Q: The target is a DUF4286 domain-containing protein from Psychroflexus.

Target sequence: MLIYNMTMNVDESIHLKWKQWLDESYIPSMLNTKKFSKALITQVMVNEEMGGITYSIQFTAPTESHLEAFQQVHKPKVESKFQQFKGKVVFFSSVLKVVSEH

Starting nanobody sequence: QVQLQESGGGLVEAGGSLRLSCLGSGLDLSLLDMGWFRQAPGKEREFVASITSGGSYTNYADSVKGRFTISRDNAKNTVYLQMSSLKPEDTAVYYCAGALGPPLGVWGQGTQVTVSS

A model of the two together, with the target as the first chain:
């Protein structure tokens, strides 16, 4: 089980527009790829390195094959959805492996 | 030891150009989304540019769009910032950063860029 983590730093001037877009467009489009079983949206509470508000959006991929298919087939198309936010939303993705849950 | 090393900073006249380099040490940058940030004295660190690990998506702050270009050379484990049409307002310490997880996980020590008029 893998997590596709999307870190987004969001300029305060567009935060409301971004949150609406996140909930109504981005999250549904990610889940509609059928490569992720859930999405967890969290806010990073301490971000002393730059302004804005930082979020971690964690998508659970059931298997490595699901994530590989996402990266090959869907990732560039989904990344293009950020075009409307260039300069105001900065994103960085990373891949995490679930080691255990208790 | 994992490190990012920025280089290529210096003093340049307005309208001039510089190329910054960010070399990864003990860390394969080709696996990471990478970014450049800058901090002027008395100001918060601000985003400059980013590039995805595959190189297919780049993003720029509005203040540098059209003047700066981020790129990567995976064979040299290096990320670049080509800066053109430099302005005094671009004077800052420039940092590269790599995305290891939430939040961004590794930062360089910075390289000074000073643009004189």
């Amino acid at each position: 089980m893998l997590i596709y983590n999307m870190t987004m730093n969001v300029d305060e001037s567009i935060h409301l527009k971004w949150k609406q877009w996140l909930d109504e467009s981005y999250i549904p489009s990610m889940l509609n790829t059928k490569k992720f079983s859930k999405a967890l949206i969290t806010q990073v509470m301490v971000n002393e390195e730059m302004g804005g508000i930082t979020y971690s959006i964690q998508f659970t991929a059931p298997t490595e094959s699901h994530l590989e298919a996402f990266q090959q087939v869907h990732k560039p198309k989904v990344e293009s959805k950020f075009q409307q936010f260039k300069g105001k939303v900065v994103f960085f993705s990373s891949v995490l492996k679930v080691v255990s849950e208790h | 030891q994992v490190q990012l090393q920025e280089s290529g900073g210096g003093l340049v006249e307005a309208g001039g150009s510089l190329r910054l380099s960010c070399l990864g040490s003990g860390l394969d940058l080709s696996l990471l989304d990478m970014g450049w940030f800058r901090q002027a004295p008395g100001k918060e660190r601000e985003f400059v540019a980013s590039i995805t690990s595959g190189g297919s998506y780049t993003n720029y702050a509005d203040s540098v769009k059209g003047r700066f270009t981020i790129s990567r050379d995976n064979a040299k484990n290096t990320v670049y910032l080509q800066m053109s049409s430099l302005k005094p307002e671009d004077t800052a310490v420039y940092y590269c950063a790599g995305a290891l997880g939430p939040p961004l996980g590794v930062w360089g020590q910075g390289t000074q860029v000073t643009v004189s008029s």

A: All structures and binding outcomes here are computed predictions, not measurements.

Q: Numbering each chain sequentially, what happens with leucine in place of the binder's Tyr57, tryptophan in place of Asn59, asparagine in place of Pro102 and isoleucine in place of Leu104?

A: Predicted affinity falls sharply, so the starting design remains the parent sequence. In its CDR2 loop, Tyr57 lies against target Glu79, Phe82, Lys86 and Phe91, while Asn59 hydrogen-bonds to the backbone of target Gly87 and Val89. The variant cannot be placed reliably, perhaps because it disturbs both anchors.

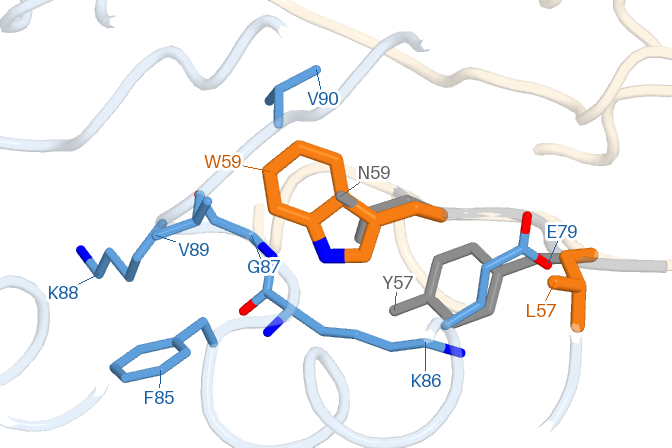
Leucine in place of Tyr57 and tryptophan in place of Asn59 (old side chains gray, new orange), with target Glu79, Lys86 and Val89 in blue. Throughout, dashed lines are the polar contacts of just the one model drawn; the text follows the consensus of the predictions, so the two can differ.

Q: What about methionine in place of Tyr57?

A: Predicted binding is reduced. Methionine touches target Glu79 and Ser80 but misses both phenylalanines, and binder Thr58 and Asn59 lose their hydrogen bonds. The aromatic ring may brace this stretch better than a flexible chain can.

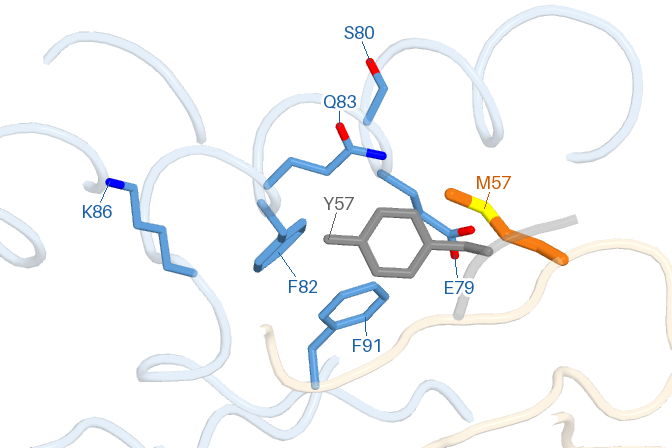
Methionine in place of Tyr57, with target Glu79, Ser80, Phe82 and Phe91.

Q: And valine in place of Gly35?

A: Predicted affinity falls steeply, and no dependable complex emerges. Glycine only grazes target Phe92, so a branched side chain may crowd the space that ring occupies.

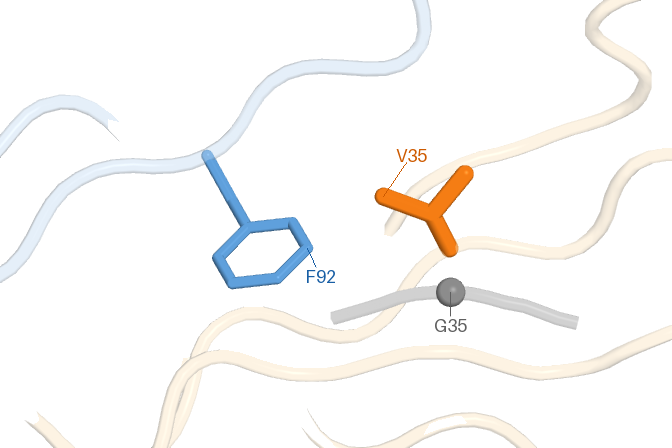
Valine in place of Gly35, with target Phe92.

Q: How do aspartate in place of Gly35, histidine in place of Tyr57, glutamate in place of Pro102 and isoleucine in place of Leu104 fare?

A: Predicted binding is greatly reduced, with the binder's placement uncertain. Acids beside target Phe92 and Leu96 would suit those nonpolar groups poorly, though this step isolates no cause.

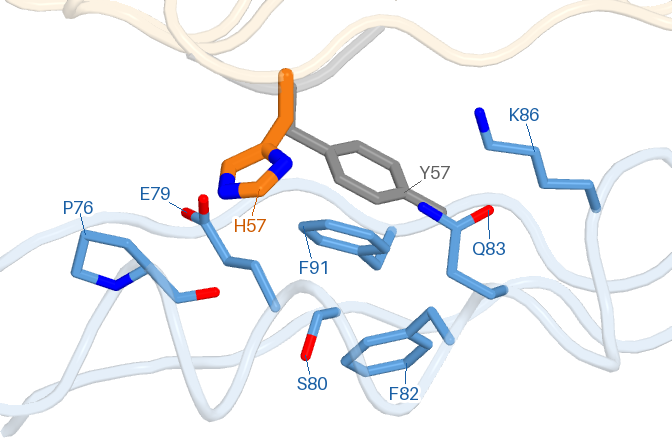
Histidine in place of Tyr57, with target Glu79, Phe82 and Phe91.

Q: What does histidine in place of Tyr57 do alone?

A: Predicted affinity falls a long way, leaving no trustworthy pose. Aromaticity alone seems insufficient: the smaller, more polar ring probably cannot reproduce tyrosine's fit against target Phe82 and Phe91.

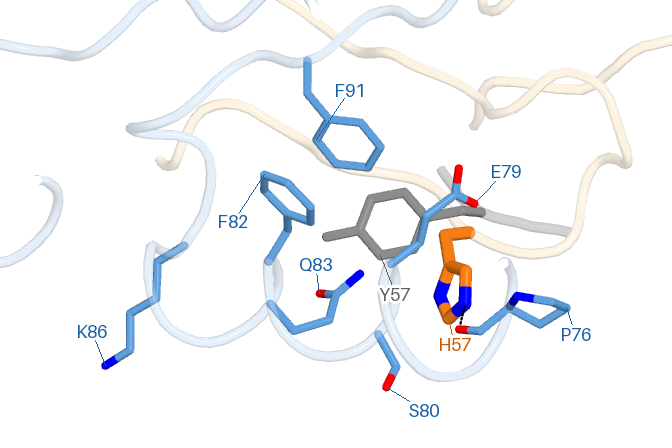
Histidine in place of Tyr57, with target Phe82, Lys86 and Phe91.

Q: What follows from proline in place of Gly35, asparagine in place of Thr52, glutamine in place of Tyr57 and asparagine in place of Leu104?

A: Predicted binding is much reduced, and the pose is unresolved. Binder Thr52 and Tyr57 both normally meet target Glu79 and Phe91. Amides may cover that patch poorly, and proline may distort the binder's strand.

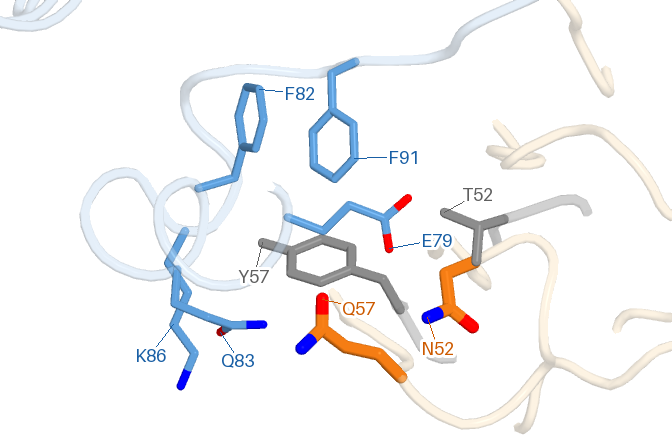
Glutamine in place of Tyr57 and asparagine in place of Thr52, with target Glu79 and Phe91.

Q: What about lysine in place of Leu100, leucine in place of Pro103 and phenylalanine in place of Gly105?

A: Predicted binding is improved, and this becomes the parent sequence. Two CDR3 positions without stable contacts find partners: Leu103 meets target Val44, and Phe105 meets target Phe92. The backbone of binder Pro102 also hydrogen-bonds to target Thr7, while Lys100 makes no lasting contact. The added nonpolar packing plausibly outweighs the contacts that binder Tyr57 and Thr58 lose with target Lys86.

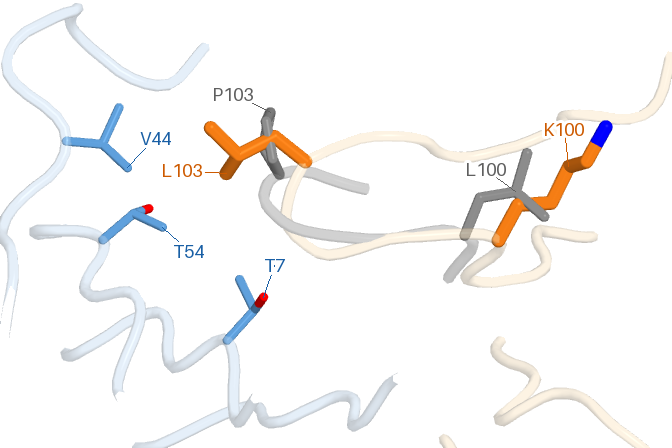
Leucine in place of Pro103 and lysine in place of Leu100, with target Thr7, Val44 and Thr54.

Q: And serine in place of Asp33, alanine in place of Thr52, serine in place of Asn59 and lysine in place of Pro102?

A: Predicted affinity falls heavily, with no reliable pose. Binder Asp33 normally hydrogen-bonds to both the backbone and side chain of target Ser93, and Asn59 to the backbone of target Val89. Serines may be too short to do either job.

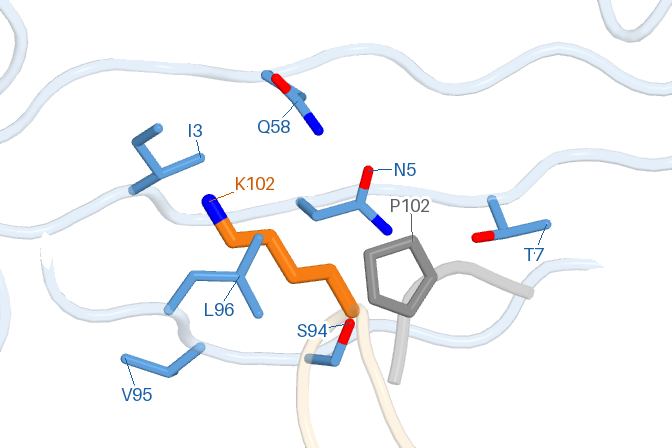
Lysine in place of Pro102, with target Asn5, Thr7 and Leu96.

Q: What comes of asparagine in place of Asp33, leucine in place of Gly35 and lysine in place of Thr52?

A: Predicted binding is severely reduced, and the new contacts are uncertain. The step neutralizes the partner of target Ser93 and adds bulk near target Phe91 and Phe92, either of which could spoil the fit.

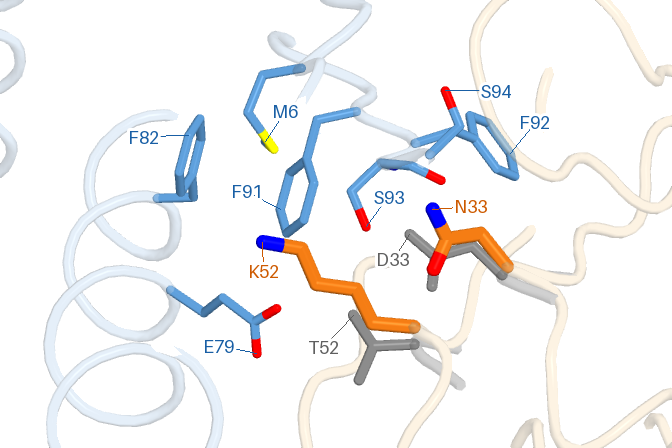
Asparagine in place of Asp33 and lysine in place of Thr52, with target Phe91, Phe92 and Ser93.

Q: How about leucine in place of Asp33, methionine in place of Tyr57, and tyrosine in place of both Thr58 and Gly101?

A: There is a large fall in predicted affinity, without a credible pose. Leucine cannot supply aspartate's hydrogen bonds to target Ser93, and methionine at binder position 57 is already unfavorable alone, so both may contribute.

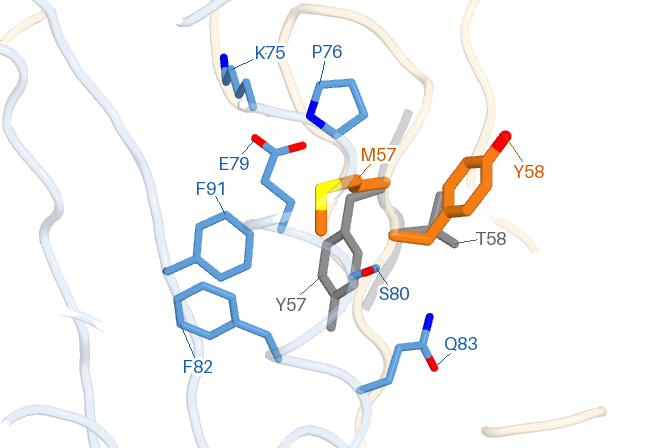
Methionine in place of Tyr57 and tyrosine in place of Thr58, with target Glu79, Gln83 and Phe91.

Q: What happens with tryptophan in place of Ser56, leucine in place of Pro102 and tyrosine in place of Phe105?

A: Predicted binding is greatly reduced, and the binder shifts. Its positions 102 and 105 keep their partners, but position 56 trades a hydrogen bond to target Glu79 for packing against target Pro76. Binder Ser50 also leaves target Phe92, and new contacts with target Val90 and Met50 apparently fail to compensate.

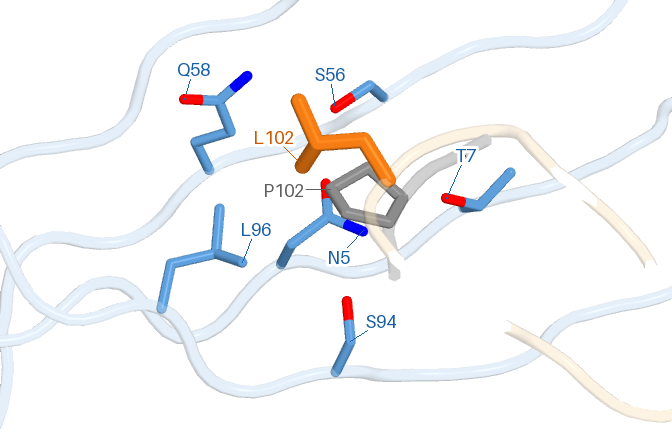
Leucine in place of Pro102, with target Asn5, Thr7 and Leu96.

Q: And aspartate in place of Ser53?

A: Predicted affinity rises, and the change joins the parent sequence. Serine only brushes target Lys75, whereas aspartate forms a salt bridge with it, the likely source of the gain. Binder Thr52 also regains contact with target Glu79.

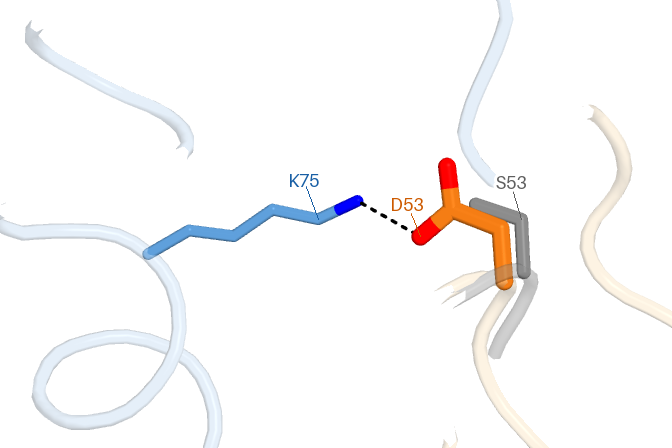
Aspartate in place of Ser53, with target Lys75.

Q: What about phenylalanine in place of Asp53, histidine in place of Asn59, threonine in place of Pro102 and proline in place of Leu103?

A: Predicted affinity falls sharply, and the complex is poorly defined. The step removes the side chains pairing with target Lys75 and Val44 and replaces the asparagine that grips the target's backbone, so several losses may add up.

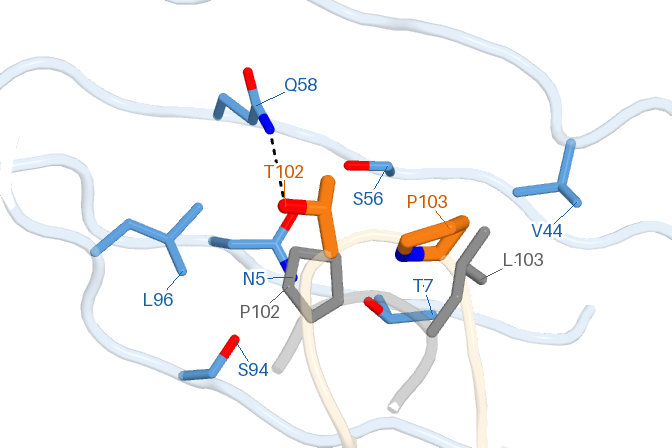
Threonine in place of Pro102 and proline in place of Leu103, with target Thr7, Val44 and Leu96.

Q: How do alanine in place of Asp33 and tyrosine in place of both Thr58 and Phe105 fare?

A: Predicted binding is much reduced, with no dependable placement. Alanine's methyl group cannot hydrogen-bond to target Ser93, a plausible cause, though the tyrosines may also matter.

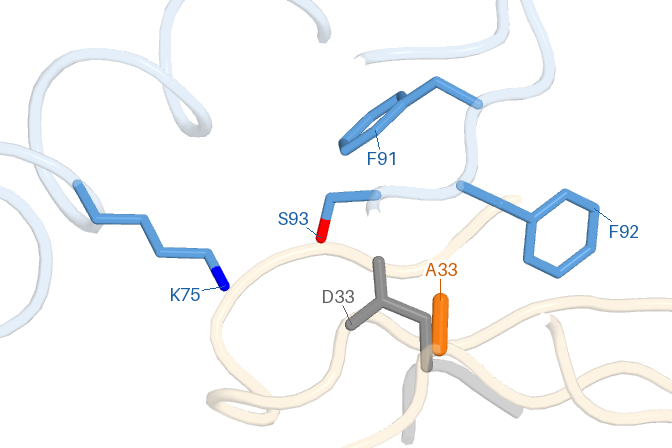
Alanine in place of Asp33, with target Phe92 and Ser93.

Q: And asparagine in place of Gly35, aspartate in place of Ser50, and leucine in place of both Pro102 and Phe105?

A: Predicted affinity falls steeply, leaving the pose in doubt. Binder positions 35, 50 and 105 all border target Phe92, whose ring probably tolerates added polarity and charge poorly.

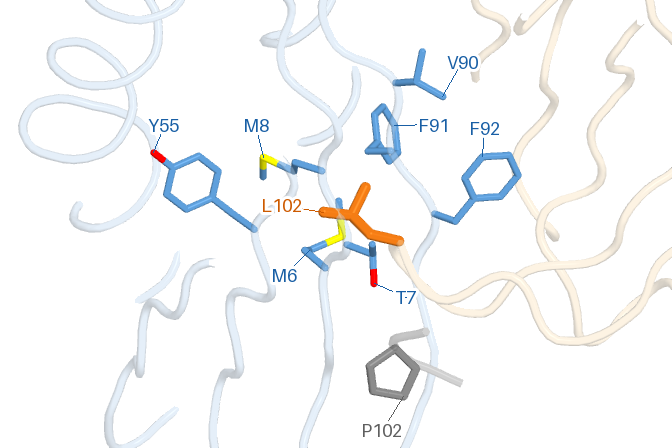
Leucine in place of Pro102, with target Thr7, Val90 and Phe92.

Q: What comes of lysine in place of Leu31, arginine in place of Ala99, and leucine in place of both Lys100 and Gly101?

A: Predicted binding is improved, and all four changes enter the parent sequence. Arg99 keeps alanine's contact with target Phe92, reaches target Thr7 and forms a salt bridge with target Glu48. The restored Leu100 hydrogen-bonds through its backbone to target Ser94, Leu101 covers target Leu96, and Lys31 has no stable partner.

Binder Tyr57 also gains contact with target Lys86 and a hydrogen bond to the backbone of target Phe82. Together these gains seem to outweigh two costs: binder Pro102 loses its earlier packing and hydrogen bond, and binder Asp53 sits near the similarly charged target Glu79.

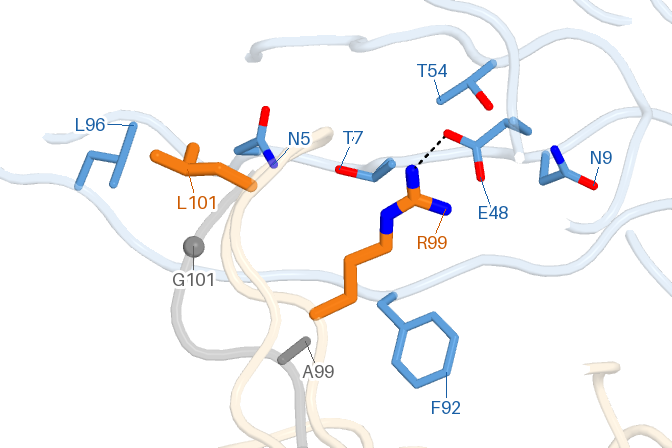
Arginine in place of Ala99 and leucine in place of Gly101, with target Glu48, Phe92 and Leu96.

Q: What about phenylalanine in place of Gly35, lysine in place of Tyr57, tyrosine in place of Thr58 and histidine in place of Arg99?

A: Predicted binding is severely reduced, with no clear pose. Shorter, mostly neutral histidine is unlikely to keep the salt bridge to target Glu48, and the step also alters binder positions 35 and 57, both sensitive on their own.

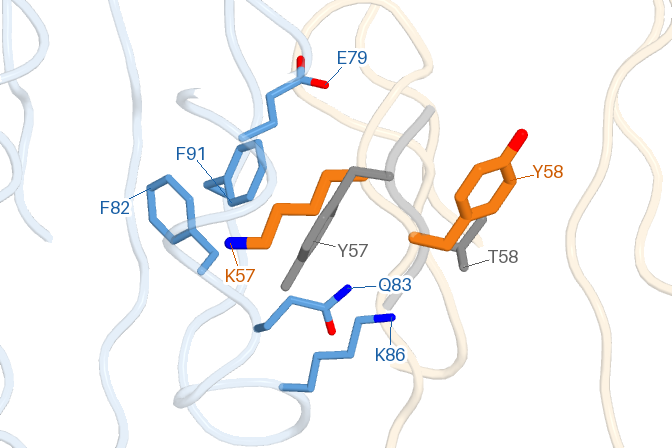
Lysine in place of Tyr57 and tyrosine in place of Thr58, with target Phe82, Lys86 and Phe91.

Q: And tryptophan in place of Asp33, asparagine in place of Arg99, valine in place of Pro102 and serine in place of Leu103?

A: Predicted affinity falls heavily, and the binder cannot be positioned reliably. Target Ser93, Glu48 and Val44 all have their partners replaced at once, so the effects cannot be separated.

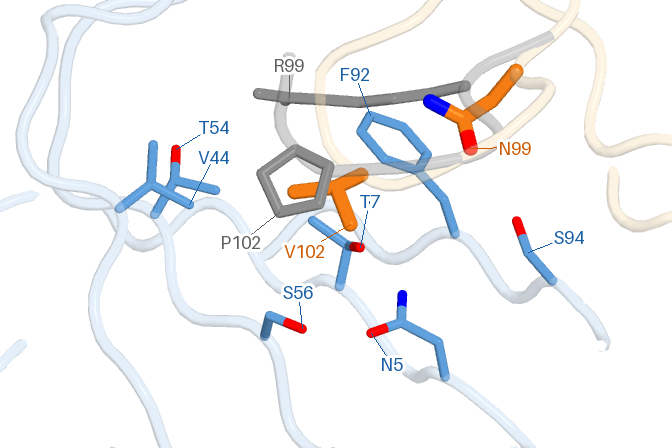
Valine in place of Pro102 and asparagine in place of Arg99, with target Thr7, Val44 and Phe92.

Q: What does glutamine in place of Asp33 do?

A: Predicted binding is greatly reduced, and no convincing complex emerges. Glutamine can hydrogen-bond but is longer and uncharged, suggesting that the fit against target Phe92 and Ser93 depends on aspartate's length, charge or both.

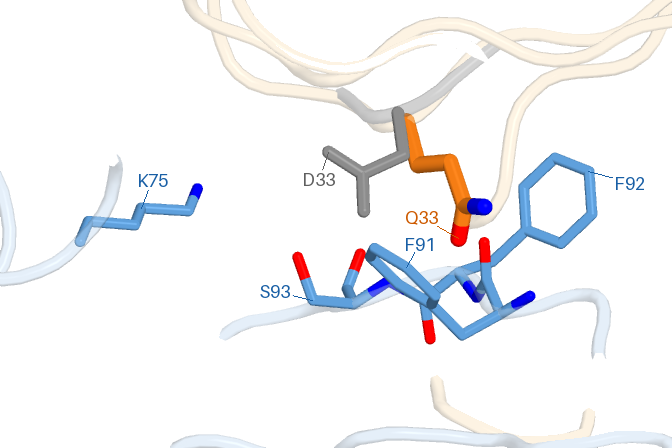
Glutamine in place of Asp33, with target Phe92 and Ser93.

Q: Which design is best overall?

A: It carries Lys31, Asp53, Arg99, Leu101, Leu103 and Phe105. Its predicted binding is greatly improved over the start, and its interface is confidently modelled.

Final sequence: QVQLQESGGGLVEAGGSLRLSCLGSGLDLSKLDMGWFRQAPGKEREFVASITDGGSYTNYADSVKGRFTISRDNAKNTVYLQMSSLKPEDTAVYYCAGRLLPLLFVWGQGTQVTVSS

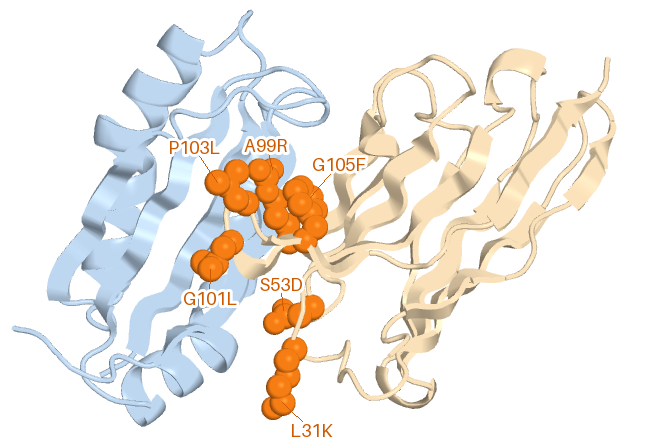
The final complex, target pale blue and binder pale orange, with side chains that differ from the start as orange spheres.

Q: What does this target want from a binder?

A: The predictions favor aspartate at binder position 33 to hydrogen-bond with target Ser93, glycine at 35 beside target Phe92, tyrosine at 57 against target Phe82 and Phe91, and aspartate at 53 opposite target Lys75. Single changes support each of these.

With less certainty, they favor serine at binder position 56 for target Glu79, asparagine at 59 for the target's backbone, arginine at 99 for target Glu48, and leucines at 101 and 103 over target Leu96 and Val44. The binder's framework adds nonpolar cover, with Phe37 against target Met50 and Phe92, and Phe47 against target Val90.

They disfavor replacing binder Asp33 or Tyr57, even with similar residues, and adding bulk at binder position 35, where target Phe92 appears to need room.